# Designing a minibinder against a DUF4286 domain-containing protein

The target is a DUF4286 domain-containing protein from Bacteroidales.

Target sequence: MFIFAIEIAEKKNKKTPQMIVFNTTFHVDAALHEEFVDYMLEVFIPIATRSGLLTSPRLSRVFGEEGEEGYSYAMEFTAADLATLEQWNNEESNRVVTPLLEKFREKVAGFSTVMQTISY

Starting minibinder: MSEGEEYEIVLYVRKEDSDDGSSLLIIDIYARDEDNSLKIAQFQQYYTDIEKAYKKIARLMRRHAHFLSKEEIDEILEEIREKLEELESQ

This is the structural model for those sequences.
């Protein structure tokens, strides 16, 4: 569960709204990378953001990964807080993540991390 | 190792089988102390070959788990390998 850490972080930064960034780095086999990008833009992002719990989608190609073996893409979203991200994970995530993994199978692997924005 | 700044790394490894003989591998990684448990990373991938799956996990973790020391990454990867072997033996 993602919720347990949010209370500690929120106490530390009360002056400025602290958003949660949910990033998944996908590694995708080279033969499928264009299809993957189309799927992310046309299907994944619209469904992932439909509820409004996740916003500010950003899909980025990660440089430094070898092109011949595949490509890496960072799929980033913003949530208002960890509780909101947990709600999305409980209510929405399977409807977007599972179909993506089923479509691309072992040709895609995902590594997800949770971050909190730092204001300056 | 008993100080409040020290975290224990806890791994949960599971799979969900598919009709076609492949499985979805899910690995959750938590940093845990006395009162808190933070999920710091998650891996998900379909696999048919556990050794290939492990190699992808190791690559992704070494490249993207910048919040962990090299020693912590090595320890986590060793534990992941052990749990994958347990999972495979089922």
């Amino acid at each position: 569960m993602f919720i347990f850490a949010i209370e500690i972080a929120e106490k530390k930064n009360k002056k400025t709204p602290q958003m949660i960034v949910f990033n998944t780095t996908f590694h995708v086999d080279a033969a499928l990378h264009e299809e993957f990008v189309d799927y992310m833009l046309e299907v994944f992002i619209p469904i992932a953001t439909r509820s409004g719990l996740l916003t500010s989608p950003r899909l980025s190609r990660v440089f430094g990964e070898e092109g011949e073996e595949g490509y890496s893409y960072a799929m980033e979203f913003t949530a208002a807080d960890l509780a909101t991200l947990e709600q999305w994970n409980n209510e929405e995530s399977n409807r977007v993540v599972t179909p993506l993994l089923e479509k691309f199978r072992e040709k895609v692997a995902g590594f997800s991390t949770v971050m909190q924005t730092i204001s300056y | 190792m008993s100080e409040g700044e020290e975290y224990e790394i806890v791994l949960y490894v599971r799979k969900e089988d598919s009709d076609d003989g492949s499985s979805l591998l899910i690995i959750d990684i938590y940093a845990r102390d006395e009162d808190n448990s933070l999920k710091i990373a998650q891996f998900q991938q379909y696999y048919t070959d556990i050794e290939k799956a492990y190699k992808k996990i190791a690559r992704l973790m070494r490249r993207h788990a910048h919040f962990l020391s090299k020693e912590e990454i090595d320890e986590i990867l060793e534990e992941i390998r052990e749990k994958l072997e347990e999972l495979e033996s089922q």

Every structure and outcome below is computed; no laboratory measurement of affinity stands behind them.

## Round 1: Q42M/L60I

The starting design is the first reference. Gln42, on the binder's third strand, pairs backbone to backbone with the target's Ser112. Leu60, on the binder's first helix, rests against the target's Ala109 and Phe111. Both become other nonpolar residues: Met42 and Ile60.

Predicted affinity stays about the same, so the reference is unchanged. Met42 keeps the backbone pairing and adds side-chain contact with Ser112. Ile60 still meets Phe111 but loses Ala109, and the binder's Thr48 loses its hydrogen bond to Glu106. These small gains and losses may simply cancel.

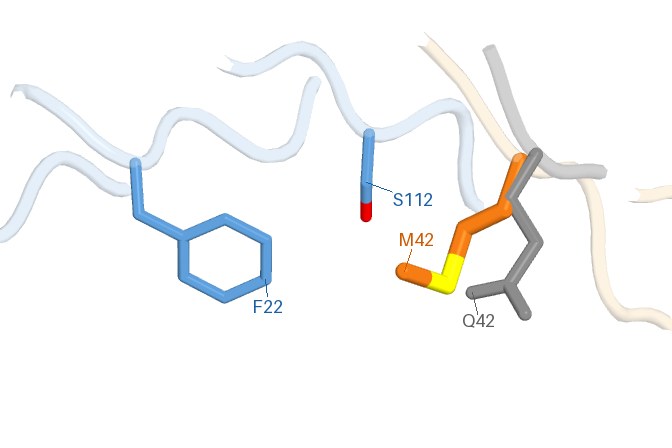
Q42M beside the target's Phe22 and Ser112, with the old side chain in gray, the new one in orange and the target in blue. Throughout, dashed lines are the polar contacts of just the one model drawn; the text counts only contacts that most of the models share.

## Round 2: D20L/A41F

Asp20, in a binder loop, forms a salt bridge with the target's Arg105. Ala41, on the third strand, sits against Phe111. The substitutions put a nonpolar leucine in place of the acid and a large aromatic ring in place of the small alanine.

Predicted affinity decreases sharply, and the reference stands. The model no longer settles on a reliable arrangement, so the new contacts can't be read. Losing a negative charge opposite Arg105 is a plausible cause, as is the added bulk at 41; the pair doesn't separate them.

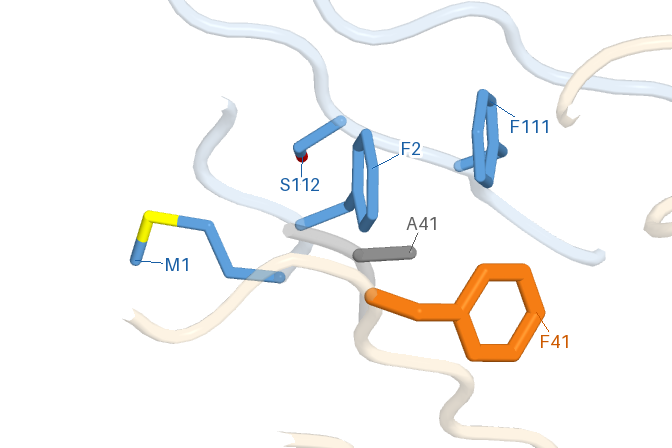
A41F near the target's Met1, Phe2, Phe111 and Ser112.

## Round 3: Y46I/K56M

Tyr46, at the end of the third strand, touches the target's Leu101, Glu102 and Arg105. Lys56, on the first helix, uses its side chain to hydrogen-bond to the backbone of Glu106. Here isoleucine replaces the tyrosine and methionine replaces the lysine.

The pair is predicted to improve binding by a large margin, and it becomes the new reference. Ile46 keeps Leu101 and Arg105 but leaves Glu102. Met56 gives up the hydrogen bond and lies against His27 and Ala109 instead. Nonpolar side chains probably suit this part of the surface, though how much each contributes is unknown. The gain comes even though the binder's Phe43 loses contact with Phe111.

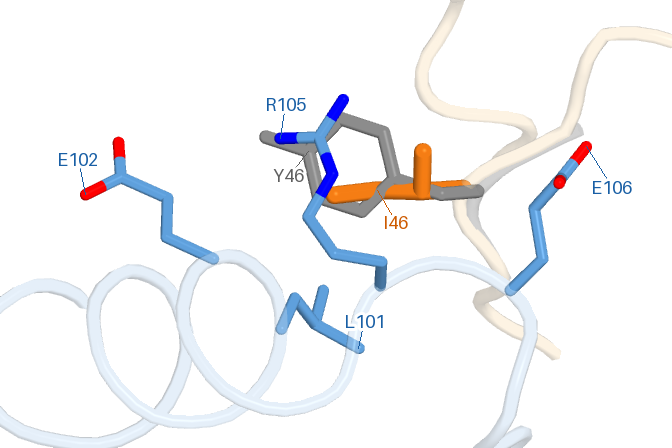
Y46I near the target's Leu101, Glu102, Arg105 and Glu106.

## Round 4: L38K

Leu38, on the third strand, only grazes the target's Ala5 and Ile8. The substitution swaps this nonpolar side chain for a long, positively charged one.

Predicted affinity hardly moves, and the reference is kept. Lys38 has no lasting contact with the target. The leucine had little contact to lose, which may be why so drastic a change in chemistry matters so little.

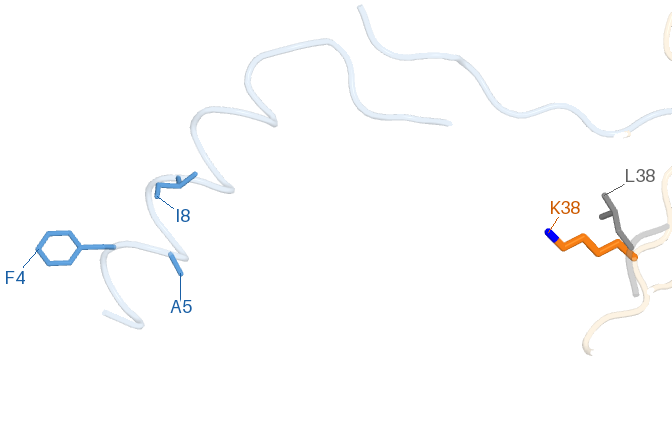
L38K near the target's Phe4, Ala5 and Ile8.

## Round 5: Q44H

Gln44, also on the third strand, pairs with Gly110 backbone to backbone. Its side chain has no listed contact of its own. Histidine takes its place.

The result is level with the reference, which stays. His44 preserves the backbone pairing and adds contacts with Leu101 and Gly110. Meanwhile, neighboring Gln45 loses the hydrogen bond from its side chain to the backbone of Glu106. The new contacts may be offset by that loss.

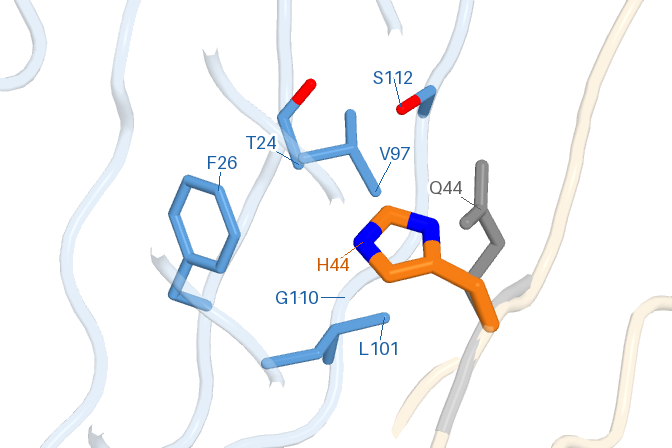
Q44H near the target's Thr24, Phe26, Val97, Leu101, Gly110 and Ser112.

## Round 6: Q45W/A65L

Gln45, on the third strand, hydrogen-bonds to the backbone of Glu106 and rests on Ala109. Ala65, in the loop after the first helix, touches Phe111. Both substitutions add bulk: tryptophan at 45 and leucine at 65.

The pair is predicted to impair binding severely, so the reference remains. Yet the contacts look plentiful. Trp45 bonds to the backbones of Glu106 and Val108 and touches Glu106 and Ala109, while Leu65 stays on Phe111. Elsewhere, Phe43 reaches Phe111 and Arg63 bonds to Ser72. The binder has shifted on the target, however, perhaps because the larger side chains don't fit the original arrangement.

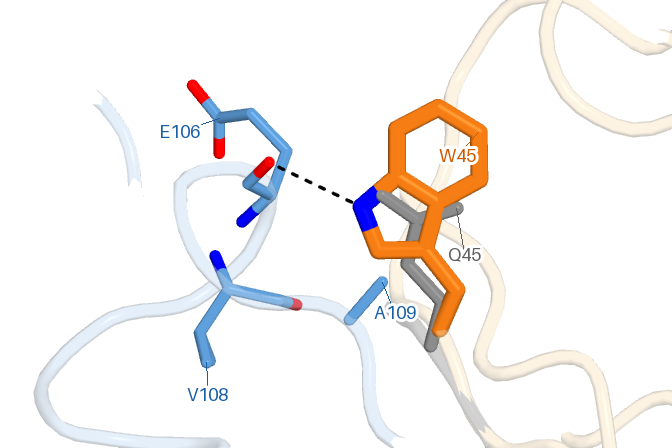
Q45W near the target's Glu106, Val108 and Ala109.

## Round 7: A41M/F67Y

Ala41 lies against Phe111, and Phe67, in the loop beyond the first helix, touches Phe111 and Thr113. Methionine lengthens the first side chain; tyrosine adds a hydroxyl to the second.

Predicted affinity falls steeply, leaving the reference in place. Met41 reaches both Phe2 and Phe111, while Tyr67 moves to Phe2 and Ile3. The binder shifts again, and Gln45 loses its hydrogen bond to Glu106 and Arg59 its contact with His27. Extra size at 41 is a reasonable suspect, as it was with A41F, but neither round tests that position alone.

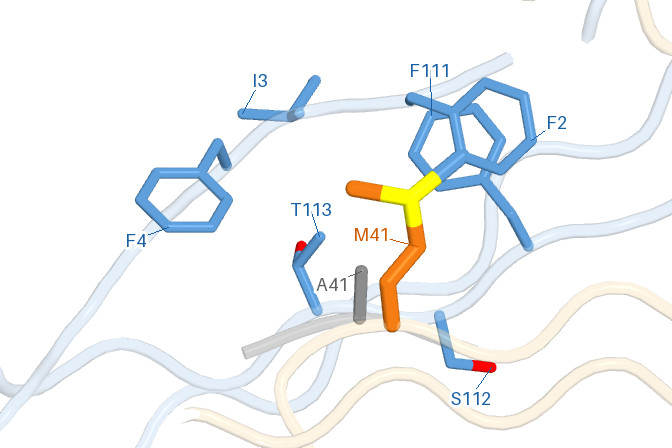
A41M near the target's Phe2, Ile3, Phe4, Phe111, Ser112 and Thr113.

## Round 8: Q42Y/F43Y

Gln42 still pairs with Ser112 through its backbone, and Phe43 beside it packs against Ala109. Both become tyrosine.

Binding is predicted to weaken, and the reference holds. Tyr42 keeps the backbone pairing and gains contact with Phe22 and Ser112; Tyr43 touches Ala109, Gly110 and Phe111. Gln45's hydrogen bond to Glu106 disappears, but the same loss accompanied Q44H at no net cost. The contacts therefore don't explain the decline.

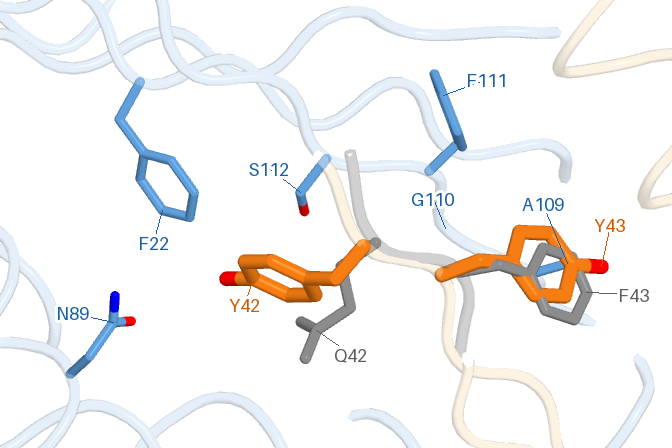
Q42Y/F43Y near the target's Phe22, Asn89, Ala109, Gly110, Phe111 and Ser112.

## Round 9: T48H/L60Y

Thr48, in the loop after the third strand, hydrogen-bonds to Glu106. Leu60, on the first helix, covers Ala109 and Phe111. The replacements are histidine and tyrosine, both larger and ring-bearing.

Predicted affinity drops a long way, and the reference stays. No reliable arrangement emerges, so the fate of these contacts is unclear. Isoleucine at 60 was tolerated alongside Q42M, so tyrosine's size or polarity may be the problem there, but T48H could be responsible too.

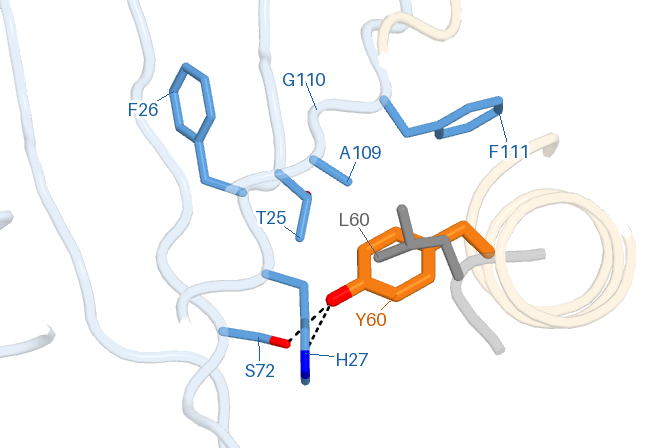
L60Y near the target's Thr25, Phe26, His27, Ser72, Ala109, Gly110 and Phe111.

## Round 10: I40L

Ile40, on the third strand, makes only glancing contact with the target's Ser112, Thr113 and Val114. Leucine has the same atoms in a differently branched side chain.

This substitution is predicted to improve binding, and Leu40 joins the reference. Its light contacts are the same three as before, while Arg59 loses its contact with His27. Nothing in the contacts accounts for the gain.

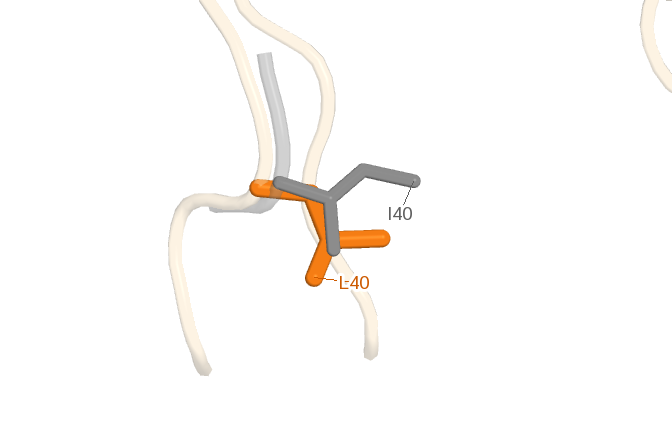
I40L on the binder, with no target residue close enough to be drawn.

## Round 11: Q42L/F43H

Gln42 contributes its backbone pairing with Ser112, and Phe43 packs on Ala109. This time position 42 becomes nonpolar leucine, and position 43 exchanges its phenyl ring for the smaller, more polar ring of histidine.

Predicted affinity decreases greatly, so the reference is retained. The model offers no dependable arrangement from which to read new contacts. Losing a fully nonpolar ring at 43 may hurt, but the two substitutions aren't separated.

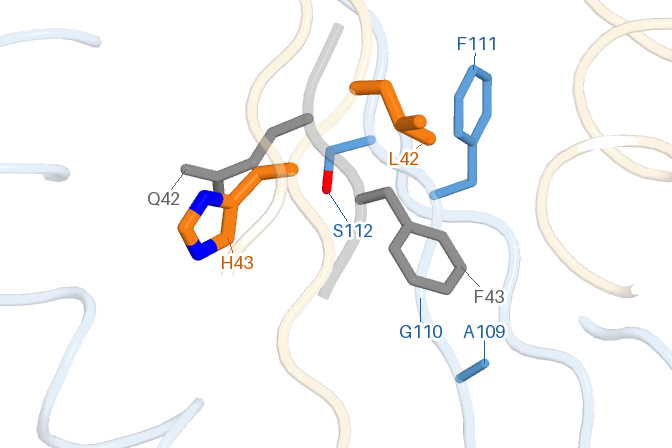
Q42L/F43H laid onto the earlier design's pose, near the target's Ala109, Gly110, Phe111 and Ser112.

## Round 12: Q44V

Gln44 returns, still joined to Gly110 by backbone pairing alone. Valine is shorter and nonpolar.

Predicted affinity is essentially unchanged, and so is the reference. Val44 keeps the pairing and touches Gly110, while Gln45 again loses its hydrogen bond to the backbone of Glu106. As with histidine, the shared backbone pairing may matter more here than the side chain.

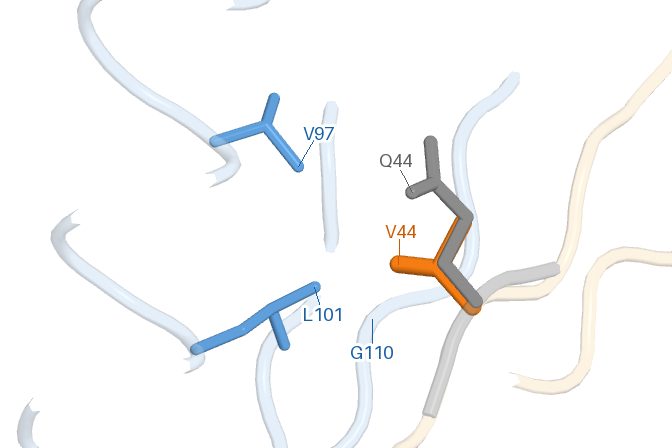
Q44V near the target's Val97, Leu101 and Gly110.

## Round 13: A65G

Ala65 presses its small side chain against Phe111. Glycine removes that side chain altogether.

The substitution is predicted to impair binding, and the reference keeps its alanine. Gly65 only skims Phe111. Because this is a single change, the likely reason is simple: the lost methyl group was useful nonpolar contact.

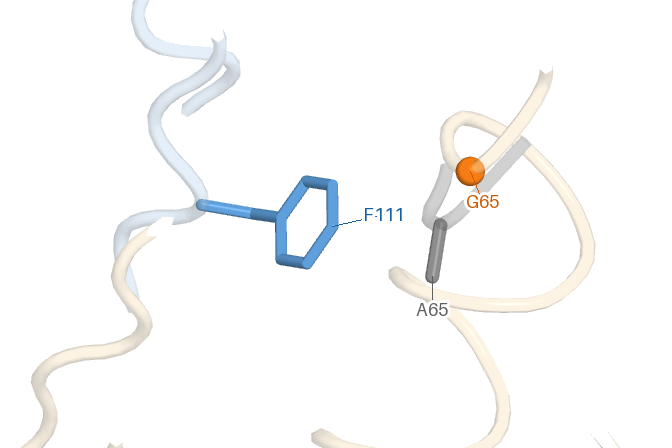
A65G beside the target's Phe111.

## Round 14: F67N

Phe67 now has only light contact with Thr113. Asparagine replaces its nonpolar aromatic ring with a smaller, polar side chain.

Predicted affinity decreases, and the reference stays put. Asn67 lightly touches Phe2 and Thr113, so the number of neighbors isn't the issue. A polar amide may simply be a poorer partner than an aromatic ring near Phe2.

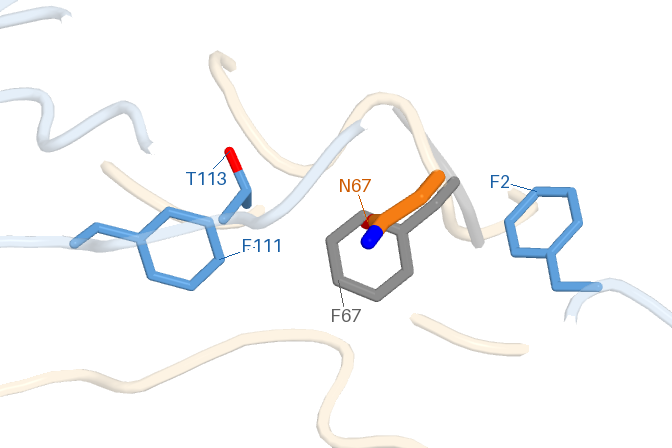
F67N near the target's Phe2, Phe111 and Thr113.

## Round 15: K39E/H64N

Lys39, on the third strand, brushes Asn89 and Val114. His64, on the first helix, packs against Thr25 and Phe111. The first substitution reverses a charge; the second trades a ring for a compact amide.

Together they are predicted to improve binding, and both enter the reference. Glu39 retains only a light touch on Val114. Asn64 keeps both of the histidine's neighbors and adds a hydrogen bond to Thr25, a likely source of the gain, although the pair alone can't prove it.

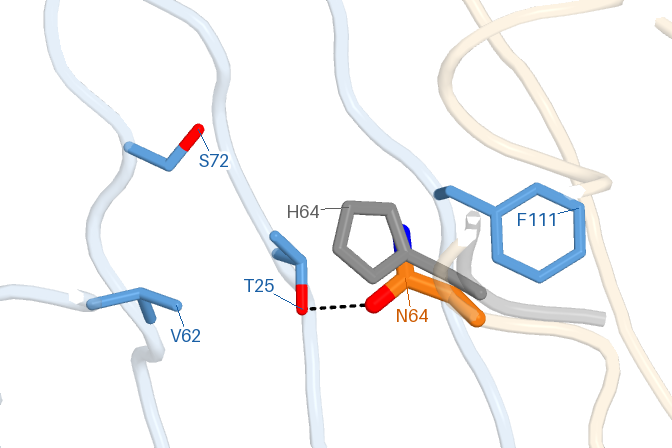
H64N near the target's Thr25, Val62, Ser72 and Phe111.

## Round 16: R59F/R63N

Two arginines on the first helix face acidic target residues: Arg59 forms a salt bridge with Glu69, and Arg63 forms one with Glu65 while also packing on it. Phenylalanine and asparagine remove both positive charges.

Predicted affinity plunges, and the reference is untouched. The modelled arrangement becomes unreliable. Loss of charge attraction to the glutamates is the natural inference, but the round can't say which arginine matters more.

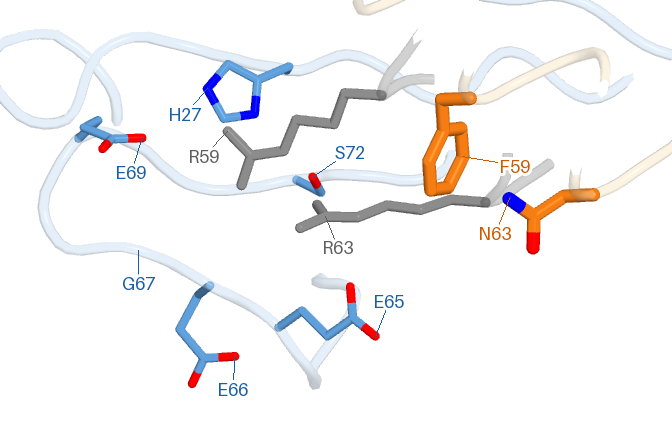
R59F/R63N laid onto the earlier design's pose, near the target's His27, Glu65, Glu66, Gly67, Glu69 and Ser72.

## Round 17: N64H

Asn64 now hydrogen-bonds to Thr25 and packs on Thr25 and Phe111. This substitution restores the earlier histidine while leaving Glu39 in place.

Binding is predicted to weaken, so the reference keeps Asn64. His64 retains the packing but not the hydrogen bond. With 64 changed alone, the lost bond is the likeliest reason.

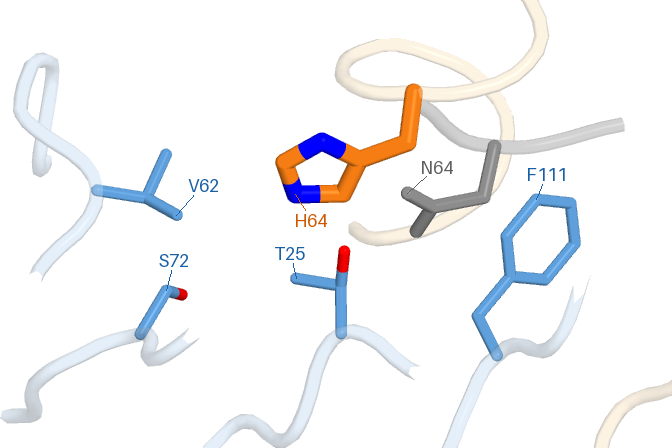
N64H near the target's Thr25, Val62, Ser72 and Phe111.

## Round 18: F67N, on the updated reference

Phe67 still lightly touches Thr113. The same asparagine is placed there again, now alongside Glu39 and Asn64.

The predicted loss is large this time, and the reference stays. Asn67 has no lasting target contact, and the binder's Leu24 loses its hold on Leu101. Again, swapping a nonpolar ring for a polar side chain is the probable cause; why the penalty is greater than before is unclear.

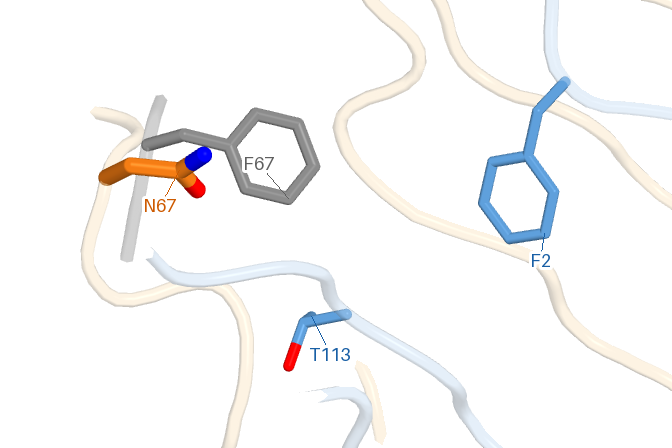
F67N near the target's Phe2 and Thr113.

## Round 19: E39R/N64H

Glu39 skims Val114, and Asn64 holds its hydrogen bond and packing at Thr25 and Phe111. Arginine reverses the charge at 39, while histidine returns at 64.

Predicted affinity is about equal to the reference, which is kept. Arg39 lightly touches Asn89 and Val114. His64 loses the hydrogen bond, and Leu60 loses Ala109. Since N64H alone is predicted to be harmful, E39R seems to compensate, but the contacts don't show how.

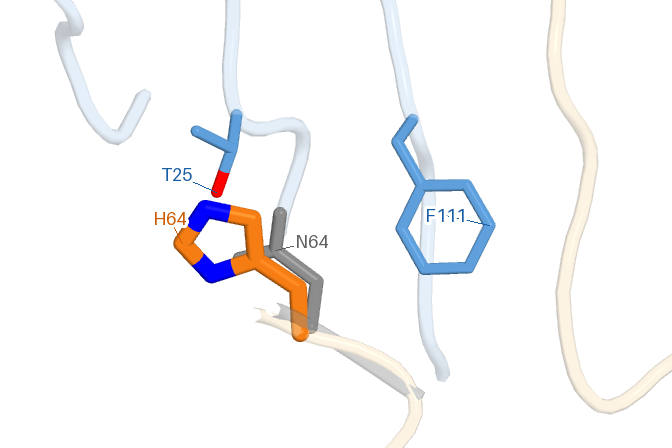
N64H near the target's Thr25 and Phe111.

## The final design

The best design overall is the last reference, which carries K39E/I40L/Y46I/K56M/H64N. Its predicted affinity is far higher than the starting design's.

Final minibinder: MSEGEEYEIVLYVRKEDSDDGSSLLIIDIYARDEDNSLELAQFQQIYTDIEKAYKMIARLMRRNAHFLSKEEIDEILEEIREKLEELESQ

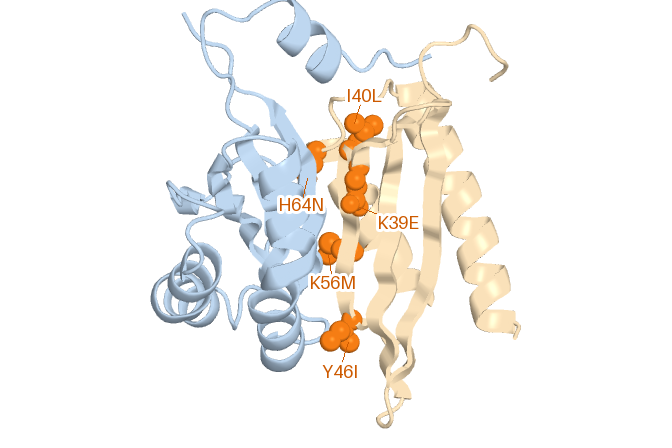
The whole final complex, with the target in pale blue, the binder in pale orange and the side chains that differ from the start as orange spheres.

## What this target wants from a binder

The predictions favor a binder whose third strand pairs with the target's Gly110 and Ser112 and whose first helix covers Ala109 and Phe111. At 44, the side chain can vary while the backbone pairing persists. At 42, similar pairing doesn't guarantee a good result, as the tyrosine pair shows.

Nonpolar side chains suit the center. Ile46 and Met56 arrive together with a large predicted gain, Leu60 covers Ala109 and Phe111, and Phe43 does best left alone, though its replacements were only tried in pairs. Leu40 helps for reasons the contacts don't reveal.

Near Phe111, size needs care. Alanine at 65 is better than glycine, and larger residues at 41 or 65 appear only in pairs that fare badly. Position 67 favors phenylalanine over asparagine, while Asn64 adds a useful hydrogen bond to Thr25.

At the edges, charge should be complementary: Arg59 and Arg63 toward Glu69 and Glu65, and Asp20 toward Arg105. The predictions advise against removing these charges, though each was lost only alongside another change. Positions 38 and 39 touch the target lightly; 38 tolerates lysine, while the effect of 39 remains tied to 64.

The broader lesson is that more contacts don't ensure stronger predicted binding. Bulky substitutions can gain neighbors and still score a loss when the binder has to shift to hold them.